Target, a DUF167 domain-containing protein from the Patescibacteria group: MYLKILVTPHAKKETLKEIGNNRLQISVKERAERNMANSRVRELVSEHLKVPLTGVRIISGHQNPSKMISVADKYLG

Starting nanobody binder, numbered sequentially along its chain: QLQLVESGGGLVQAGGSMRLSCAASRNIKRYGVGWHRQAPGKQRELVAKIIHLFEGYADSVKGRFTISRDNTKNTVYLQMNSLKVEDTAVYYCAAYSAEDDRYYWGQGTQVTVSS

Backbone model:
């Protein structure tokens, strides 16, 4: 399953909102350094969907606020 | 343990519509739930899945099938429109439990589309 996400790094508080059409808006406190923000985004999606972190991968947009995430189907039904 | 029971299958004319139901024995709000199908002589394939507000479909059914969920009834639905003979299969619902680290399957319901 693929989710499109829009990430706001360096935010005052951490948020996650489902906005329909397989889209998420996510704010993280981590700075714009992509590895830090990207790692926290994966953790938030993993916790939200109750899917192991290894089942959540950023597959495009590593350096872009607009990212594509893959969630492993074997954890989804 | 989670029990799943499919219903709503039967015989339908090509171009027709049918709705399948998957009733769960307990709350399924936090479960990923999918519909799978197995045609004669073929492997079981994922048709549609739902988790939270996120939905996924096989390319062969996009625009024709819709998955939905009613958490108050612990039920997942598959609305099948514009049915084709190639949609003929046994349809199974499945749920993944992160707590049990296992899949739960229903017994299946037959869908037969006649031309």
């Amino acid at each position: 399953m693929y989710l499109k996400i829009l990430v706001t790094p360096h935010a005052k508080k951490e948020t996650l909102k489902e906005i329909g059409n397989n889209r998420l808006q996510i704010s993280v406190k981590e700075r714009a350094e992509r590895n830090m923000a990207n790692s926290r985004v994966r953790e938030l999606v993993s916790e939200h969907l109750k899917v192991p972190l290894t089942g959540v991968r950023i597959i495009s947009g590593h350096q872009n606020p607009s990212k594509m995430i893959s969630v492993a189907d074997k954890y989804l039904g | 343990q989670l029990q799943l029971v499919e219903s709503g299958g039967g015989l339908v004319q090509a171009g027709g519509s049918m709705r399948l139901s998957c009733a769960a024995s307990r709350n399924i709000k936090r479960y990923g739930v999918g519909w799978h199908r197995q045609a004669p002589g073929k492997q079981r394939e994922l048709v549609a899945k739902i988790i939270h507000l996120f939905e996924g479909y096989a390319d062969s059914v996009k625009g024709r099938f819709t998955i939905s969920r009613d958490n108050t009834k612990n039920t997942v639905y598959l609305q099948m429109n514009s049915l084709k003979v190639e949609d003929t299969a046994v349809y199974y619902c499945a749920a993944y439990s992160a707590e049990d680290d296992r899949y739960y399957w229903g017994q299946g319901t037959q869908v037969t589309v006649s031309s």

All structures and binding effects here are computed estimates, still to be checked by experiment.

## Design 1: Y103L

What happens when Y103L puts leucine in place of a tyrosine in the binder's CDR3 loop?

Prediction: The mutation is expected to reduce affinity sharply. In the starting design, our incumbent, Y103 hydrogen-bonds to the backbone of target K74 and rests against target K74 and G77. Leucine has no polar group to make that bond, which may explain why no reliable pose emerges.

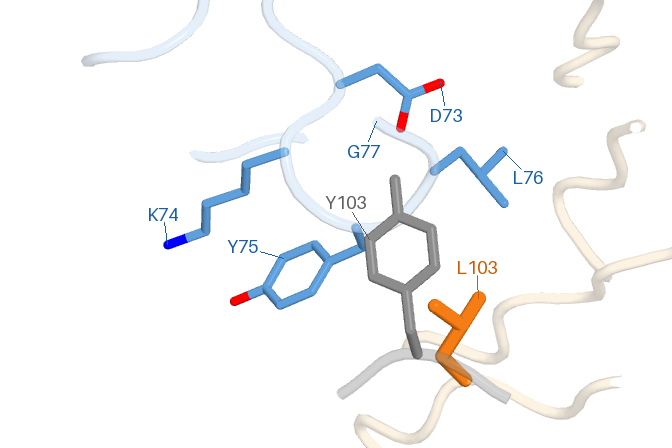
Y103L beside target D73 through G77, with the old side chain gray, the new one orange and target residues blue. Each close-up shows one of several predicted models, with close polar atoms joined by dashes; only those that persist from model to model count as bonds in the text.

## Design 2: Y103N

How does a polar replacement, Y103N, fare at the same position?

Prediction: Modelled binding is weaker than the incumbent's. Asparagine can donate a hydrogen bond, but it is much shorter than tyrosine and may reach the target backbone less easily in this design. The pose is too uncertain to check.

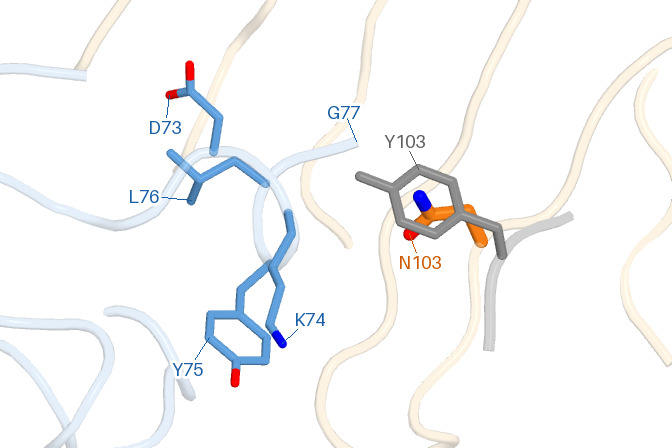
Y103N laid onto the incumbent's pose, near target D73 through G77.

## Design 3: F54H

Can one ring stand in for another in CDR2, with F54H?

Prediction: This design is far less likely to bind, by the model. F54 nestles among target M1, L3, E18, N22, L24 and L49, a largely hydrophobic patch. The variant cannot be placed with confidence, but a polar histidine probably suits those surroundings poorly.

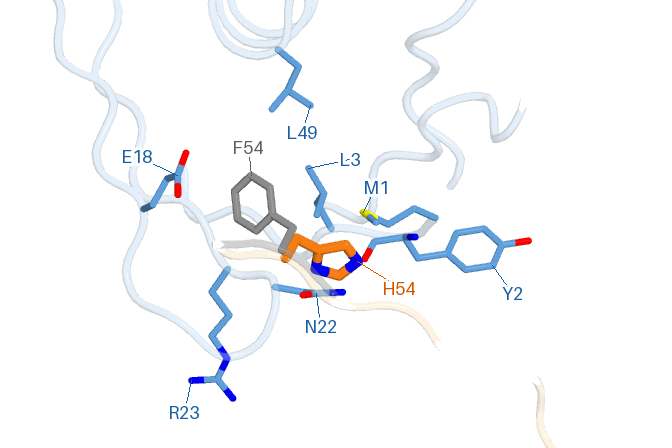
F54H laid onto the incumbent's pose, with target residues including M1, L3 and L49.

## Design 4: H52I and F54V

What if H52I and F54V replace two CDR2 rings with branched hydrophobic side chains?

Prediction: A much weaker binder is expected, with no dependable pose. Isoleucine cannot reproduce H52's hydrogen bonding to target E18 and H48, and valine would fill less of the hydrophobic patch than F54. Either loss could be responsible.

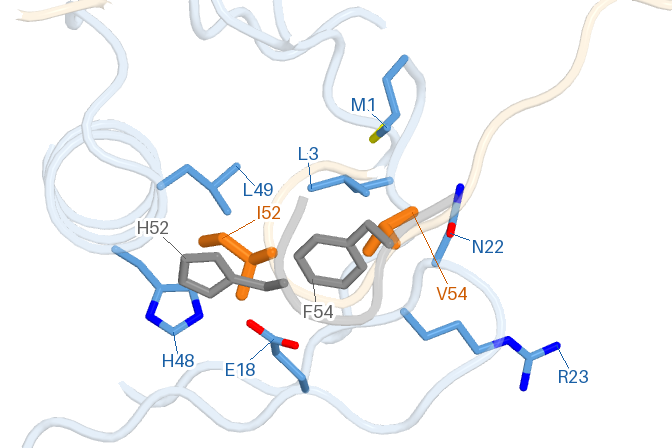
H52I and F54V laid onto the incumbent's pose, near target M1, L3, E18, H48 and L49.

## Design 5: R30E and H52D

How does the target respond to two acids, R30E in CDR1 and H52D in CDR2?

Prediction: Computed binding is far weaker, and the pose is unresolved. R30E removes a positive charge near target K50, which should ease repulsion. H52D, however, would put a negative charge beside target E18, where histidine made a hydrogen bond.

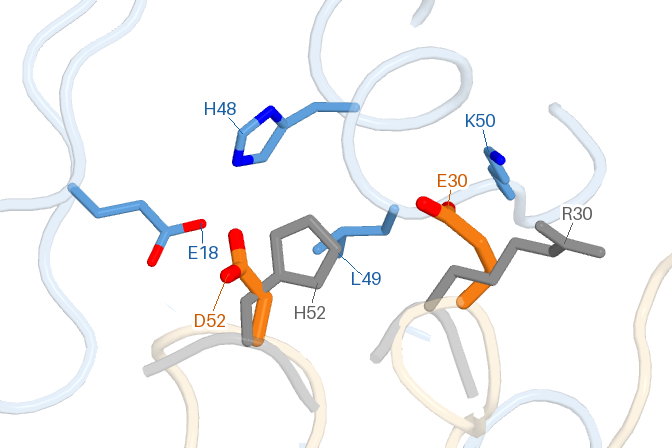
R30E and H52D laid onto the incumbent's pose, near target E18, H48, L49 and K50.

## Design 6: R30D and H52E

What if the acids trade places, as R30D and H52E?

Prediction: This pair is also expected to reduce affinity greatly. With no trustworthy pose, the cause is an inference: like aspartate, glutamate at binder position 52 gives up the ring that lies against target H48 and L49, and may repel target E18.

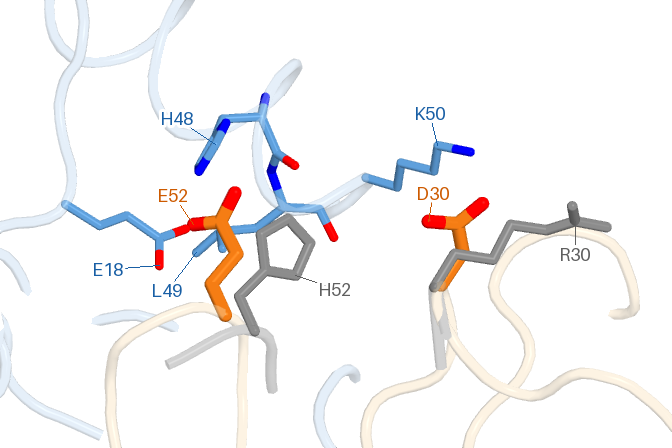
R30D and H52E laid onto the incumbent's pose, near target E18, H48, L49 and K50.

## Design 7: I51V and Y96L

What comes of smaller side chains, with I51V in CDR2 and Y96L in CDR3?

Prediction: The design is expected to be a weaker binder. I51 touches target M1, L49 and L76, while Y96 leans on target Y75. Trimming them could loosen the fit, though the variant's placement is uncertain and the two effects cannot be separated.

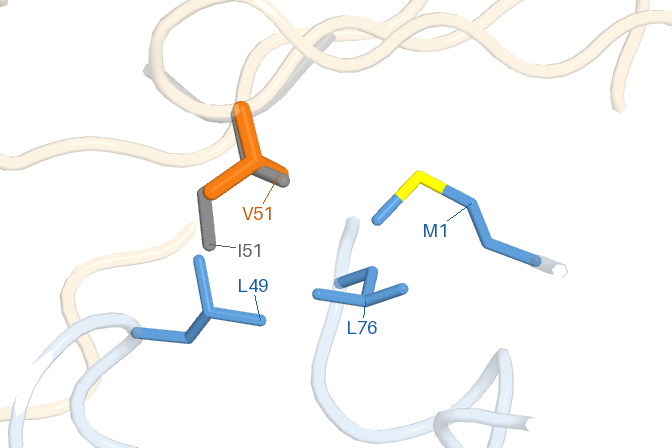
I51V with target M1, L49 and L76.

## Design 8: A94N

Does a larger, polar side chain suit the base of CDR3, as in A94N?

Prediction: By the model, binding becomes less likely. A94 only grazes G77, the target's last residue. Asparagine might crowd that chain end, but there is no reliable pose to show it.

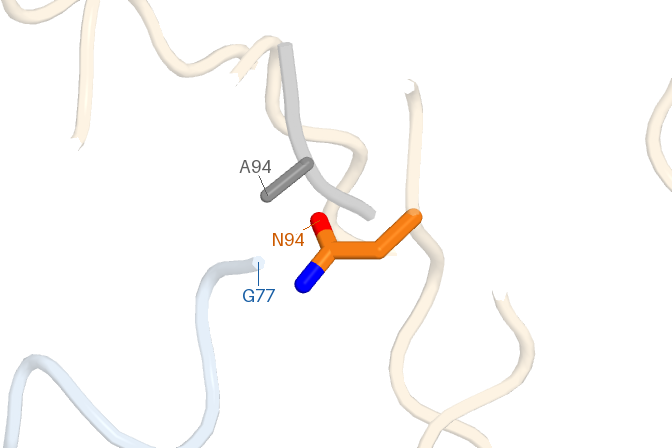
A94N beside target G77.

## Design 9: R30E and V33L

What do R30E and V33L do together in CDR1?

Prediction: Expected affinity is about the same, so the starting design remains the incumbent. E30 rests against target K50 without forming a salt bridge. V33 had a backbone hydrogen bond with target L76, whereas L33 merely brushes target G77. Relief from charge repulsion may be offset by that lost bond.

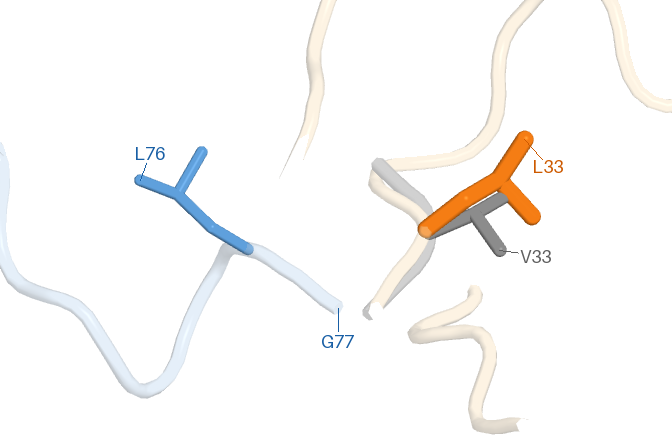
V33L with target L76 and G77.

## Design 10: L53S

How does L53S, a change from leucine to small, polar serine, play out in CDR2?

Prediction: The mutation is expected to enhance affinity, and this design becomes the incumbent. L53 lay against target E18 and made a backbone hydrogen bond to it. Serine keeps that bond and adds hydrogen bonding through its side chain. A hydroxyl is plausibly a better neighbor for glutamate than a hydrocarbon is.

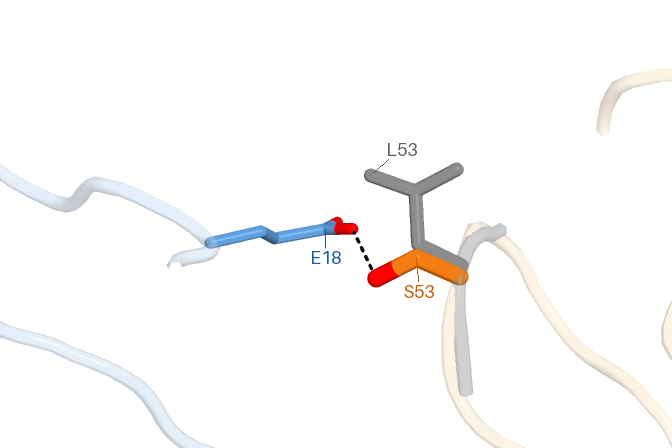
L53S beside target E18.

## Design 11: G32R and G56K

What happens when two glycines gain long, positive side chains, through G32R in CDR1 and G56K in CDR2?

Prediction: Modelled binding is weaker. Both glycines scarcely met the target. Now R32 hydrogen-bonds to the backbone of target L49, Y75 and L76, and K56 forms a salt bridge with target D73.

But the pose shifts. Although other contacts form around target G77, binder V33 and H36 lose their hydrogen bonds to the backbone of target L76 and G77, and binder K49 leaves target M1. The new contacts apparently do not repay the disruption.

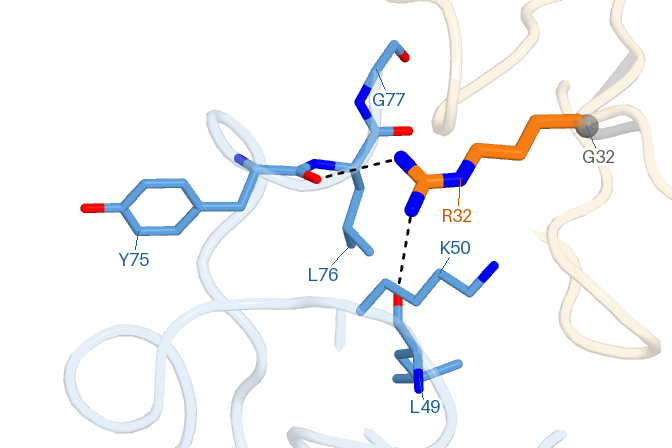
G32R near target L49, K50 and Y75 through G77, with the old binder laid onto the new pose.

## Design 12: K49S and I50L

What is the effect of K49S and I50L at the start of CDR2?

Prediction: This design is expected to bind far more weakly, and it has no convincing pose. K49 forms a salt bridge with target D73 and lies along target M1 and L76, while I50 hardly touches target L76. Serine lacks both lysine's charge and its reach, making K49S the likelier cause, though it is not tested alone.

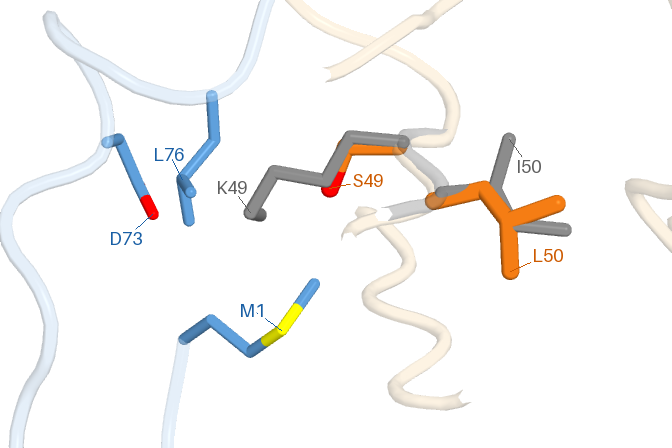
K49S and I50L laid onto the incumbent's pose, near target M1, D73 and L76.

## Design 13: R30D

What does the CDR1 charge reversal R30D do by itself?

Prediction: Computed binding is stronger, and D30 joins S53 in the new incumbent. Arginine only skimmed the like-charged target K50, while aspartate sits against it in a salt bridge. Binder A98 also meets that lysine, although binder H52 loses a hydrogen bond to the backbone of target H48. Charge pairing probably drives the gain, which points to H52E as the problem in design 6.

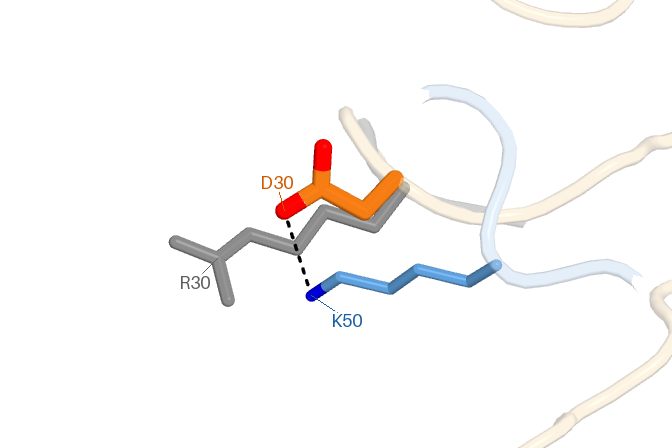
R30D beside target K50.

## Design 14: D30E and G32L

How does CDR1 handle the extra bulk of D30E and G32L?

Prediction: A large drop in affinity is expected. L32 reaches target D73 and L76, but the pose moves, E30 lacks the salt bridge to target K50, and binder V33 loses its backbone bond with target L76. Both designs that enlarge G32 shift the pose, suggesting that this position has little room, though each carries a second mutation.

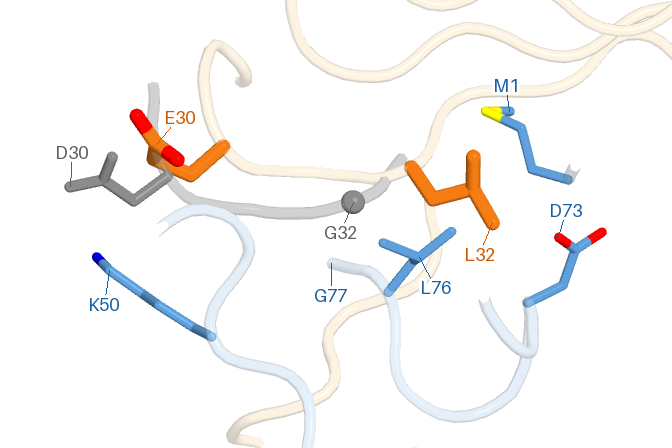
D30E and G32L with target M1, K50, D73, L76 and G77.

## Design 15: H52A

What if H52A cuts the CDR2 histidine back to a methyl group?

Prediction: The model makes this design much less likely to bind and gives it no firm pose. Alanine can neither hydrogen-bond through its side chain to target E18 and H48 nor match the ring's packing on target L49. This single mutation suggests that histidine itself contributes, beyond simply avoiding a negative charge.

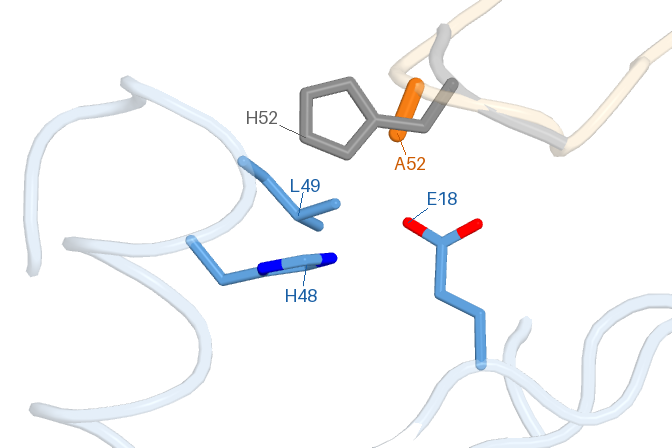
H52A with target E18, H48 and L49.

## Design 16: Y96F

Does removing a hydroxyl from CDR3 with Y96F matter?

Prediction: Modelled binding is essentially unchanged, and the incumbent keeps Y96. Either ring rests against target Y75, so the hydroxyl appears dispensable.

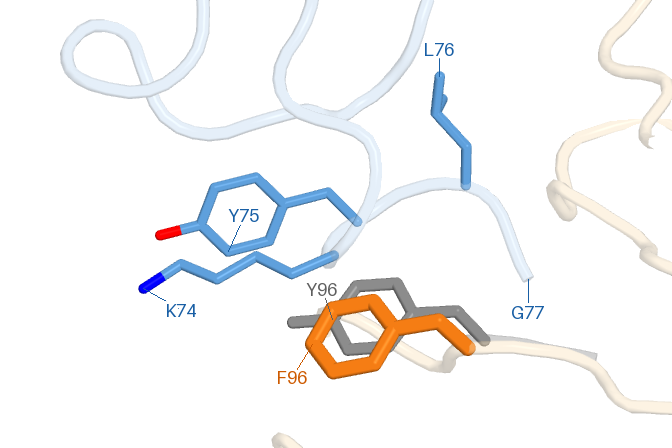
Y96F near target K74 through G77.

## Design 17: I50W

What does a large aromatic side chain bring to CDR2 in I50W?

Prediction: This is expected to be a much weaker binder. Like isoleucine, tryptophan makes only glancing contact with target L76, and binder H52's hydrogen bond to target H48 moves to that residue's backbone. These small contact changes do not explain so large an effect.

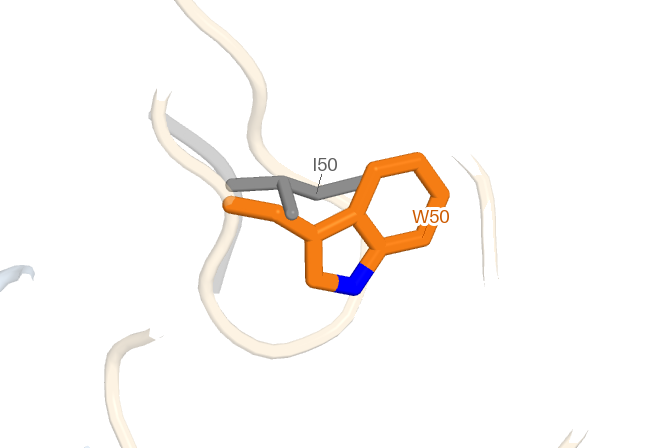
I50W, with no target residue close enough to be drawn.

## Design 18: E55T and Y103N

What happens when E55T in CDR2 is combined with Y103N in CDR3?

Prediction: Together they are expected to enhance affinity, and both enter the incumbent. T55 keeps the backbone hydrogen bond to target N22. N103 gives up tyrosine's packing but bonds to the backbone of target G77 as well as K74. Elsewhere, binder G34 gains a backbone bond with target L76, and framework residues H36 and L46 settle against target G77 and D73, respectively, while binder K49 loses touch with target L76.

Y103N alone weakened predicted binding in design 2, so context seems to matter. The difference could come from T55, from the inherited D30 and S53, or from their combination.

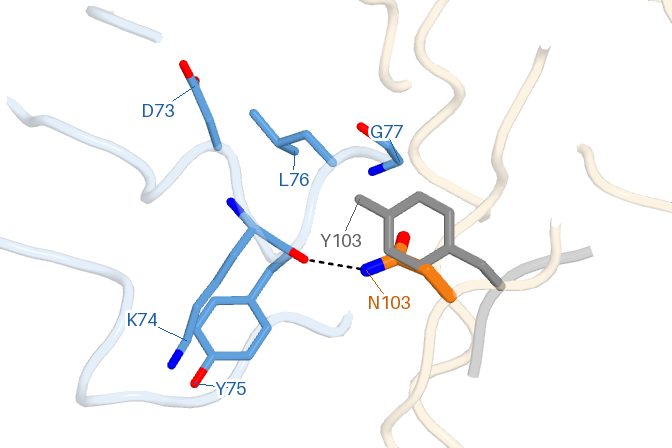
Y103N near target D73 through G77.

## Design 19: D30Q

How does a neutral amide compare with the CDR1 acid, in D30Q?

Prediction: Affinity is expected to stay about level, and the incumbent keeps D30. Glutamine still lies against target K50, without the salt bridge. Much of R30D's benefit may therefore come from removing arginine and gaining that packing.

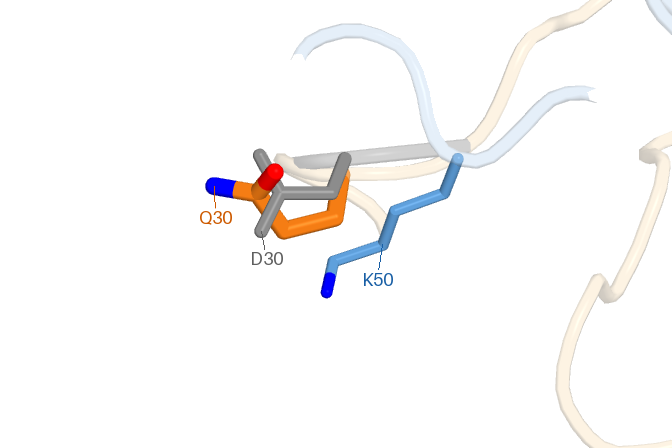
D30Q beside target K50.

## What this target wants

The best design of the series carries R30D, L53S, E55T and Y103N. It has a confidently modelled interface and is predicted to bind far more strongly than the starting design.

Its sequence: QLQLVESGGGLVQAGGSMRLSCAASRNIKDYGVGWHRQAPGKQRELVAKIIHSFTGYADSVKGRFTISRDNTKNTVYLQMNSLKVEDTAVYYCAAYSAEDDRNYWGQGTQVTVSS

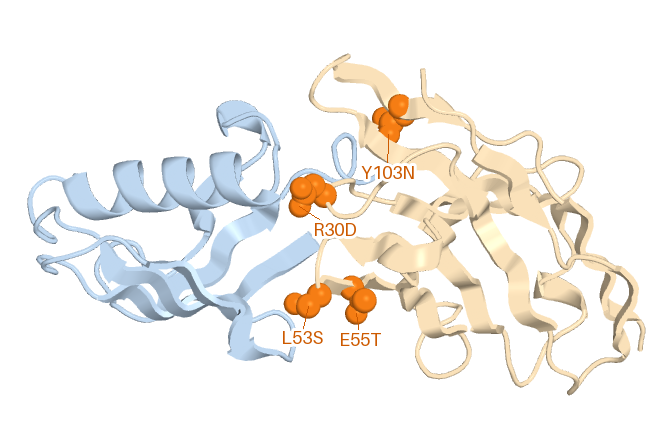
The final complex, with the target pale blue, the binder pale orange and side chains that differ from the start as orange spheres.

The predictions favor a CDR2 that combines hydrophobic packing with well-placed polar groups. Binder F54 and I51 cover the patch around target M1 and L49. Binder H52 and S53 hydrogen-bond to target E18, and the long, positive K49 pairs with target D73. At binder position 30, facing target K50, aspartate is favored over arginine, and neutral glutamine does about as well as aspartate.

They also favor holding the target's tail, K74 through G77, by its backbone, using binder V33, G34, H36 and a hydrogen-bonding side chain at 103. Asparagine is favored there only in the company of D30, S53 and T55. Either tyrosine or phenylalanine at binder position 96 serves against target Y75.

The changes to avoid, by these predictions, are replacing binder H52 or F54, or introducing I50W, A94N or Y103L. Paired mutations also caution against shortening K49 or enlarging G32, since even designs that add contacts can fare worse when the hold on the target's tail is disturbed.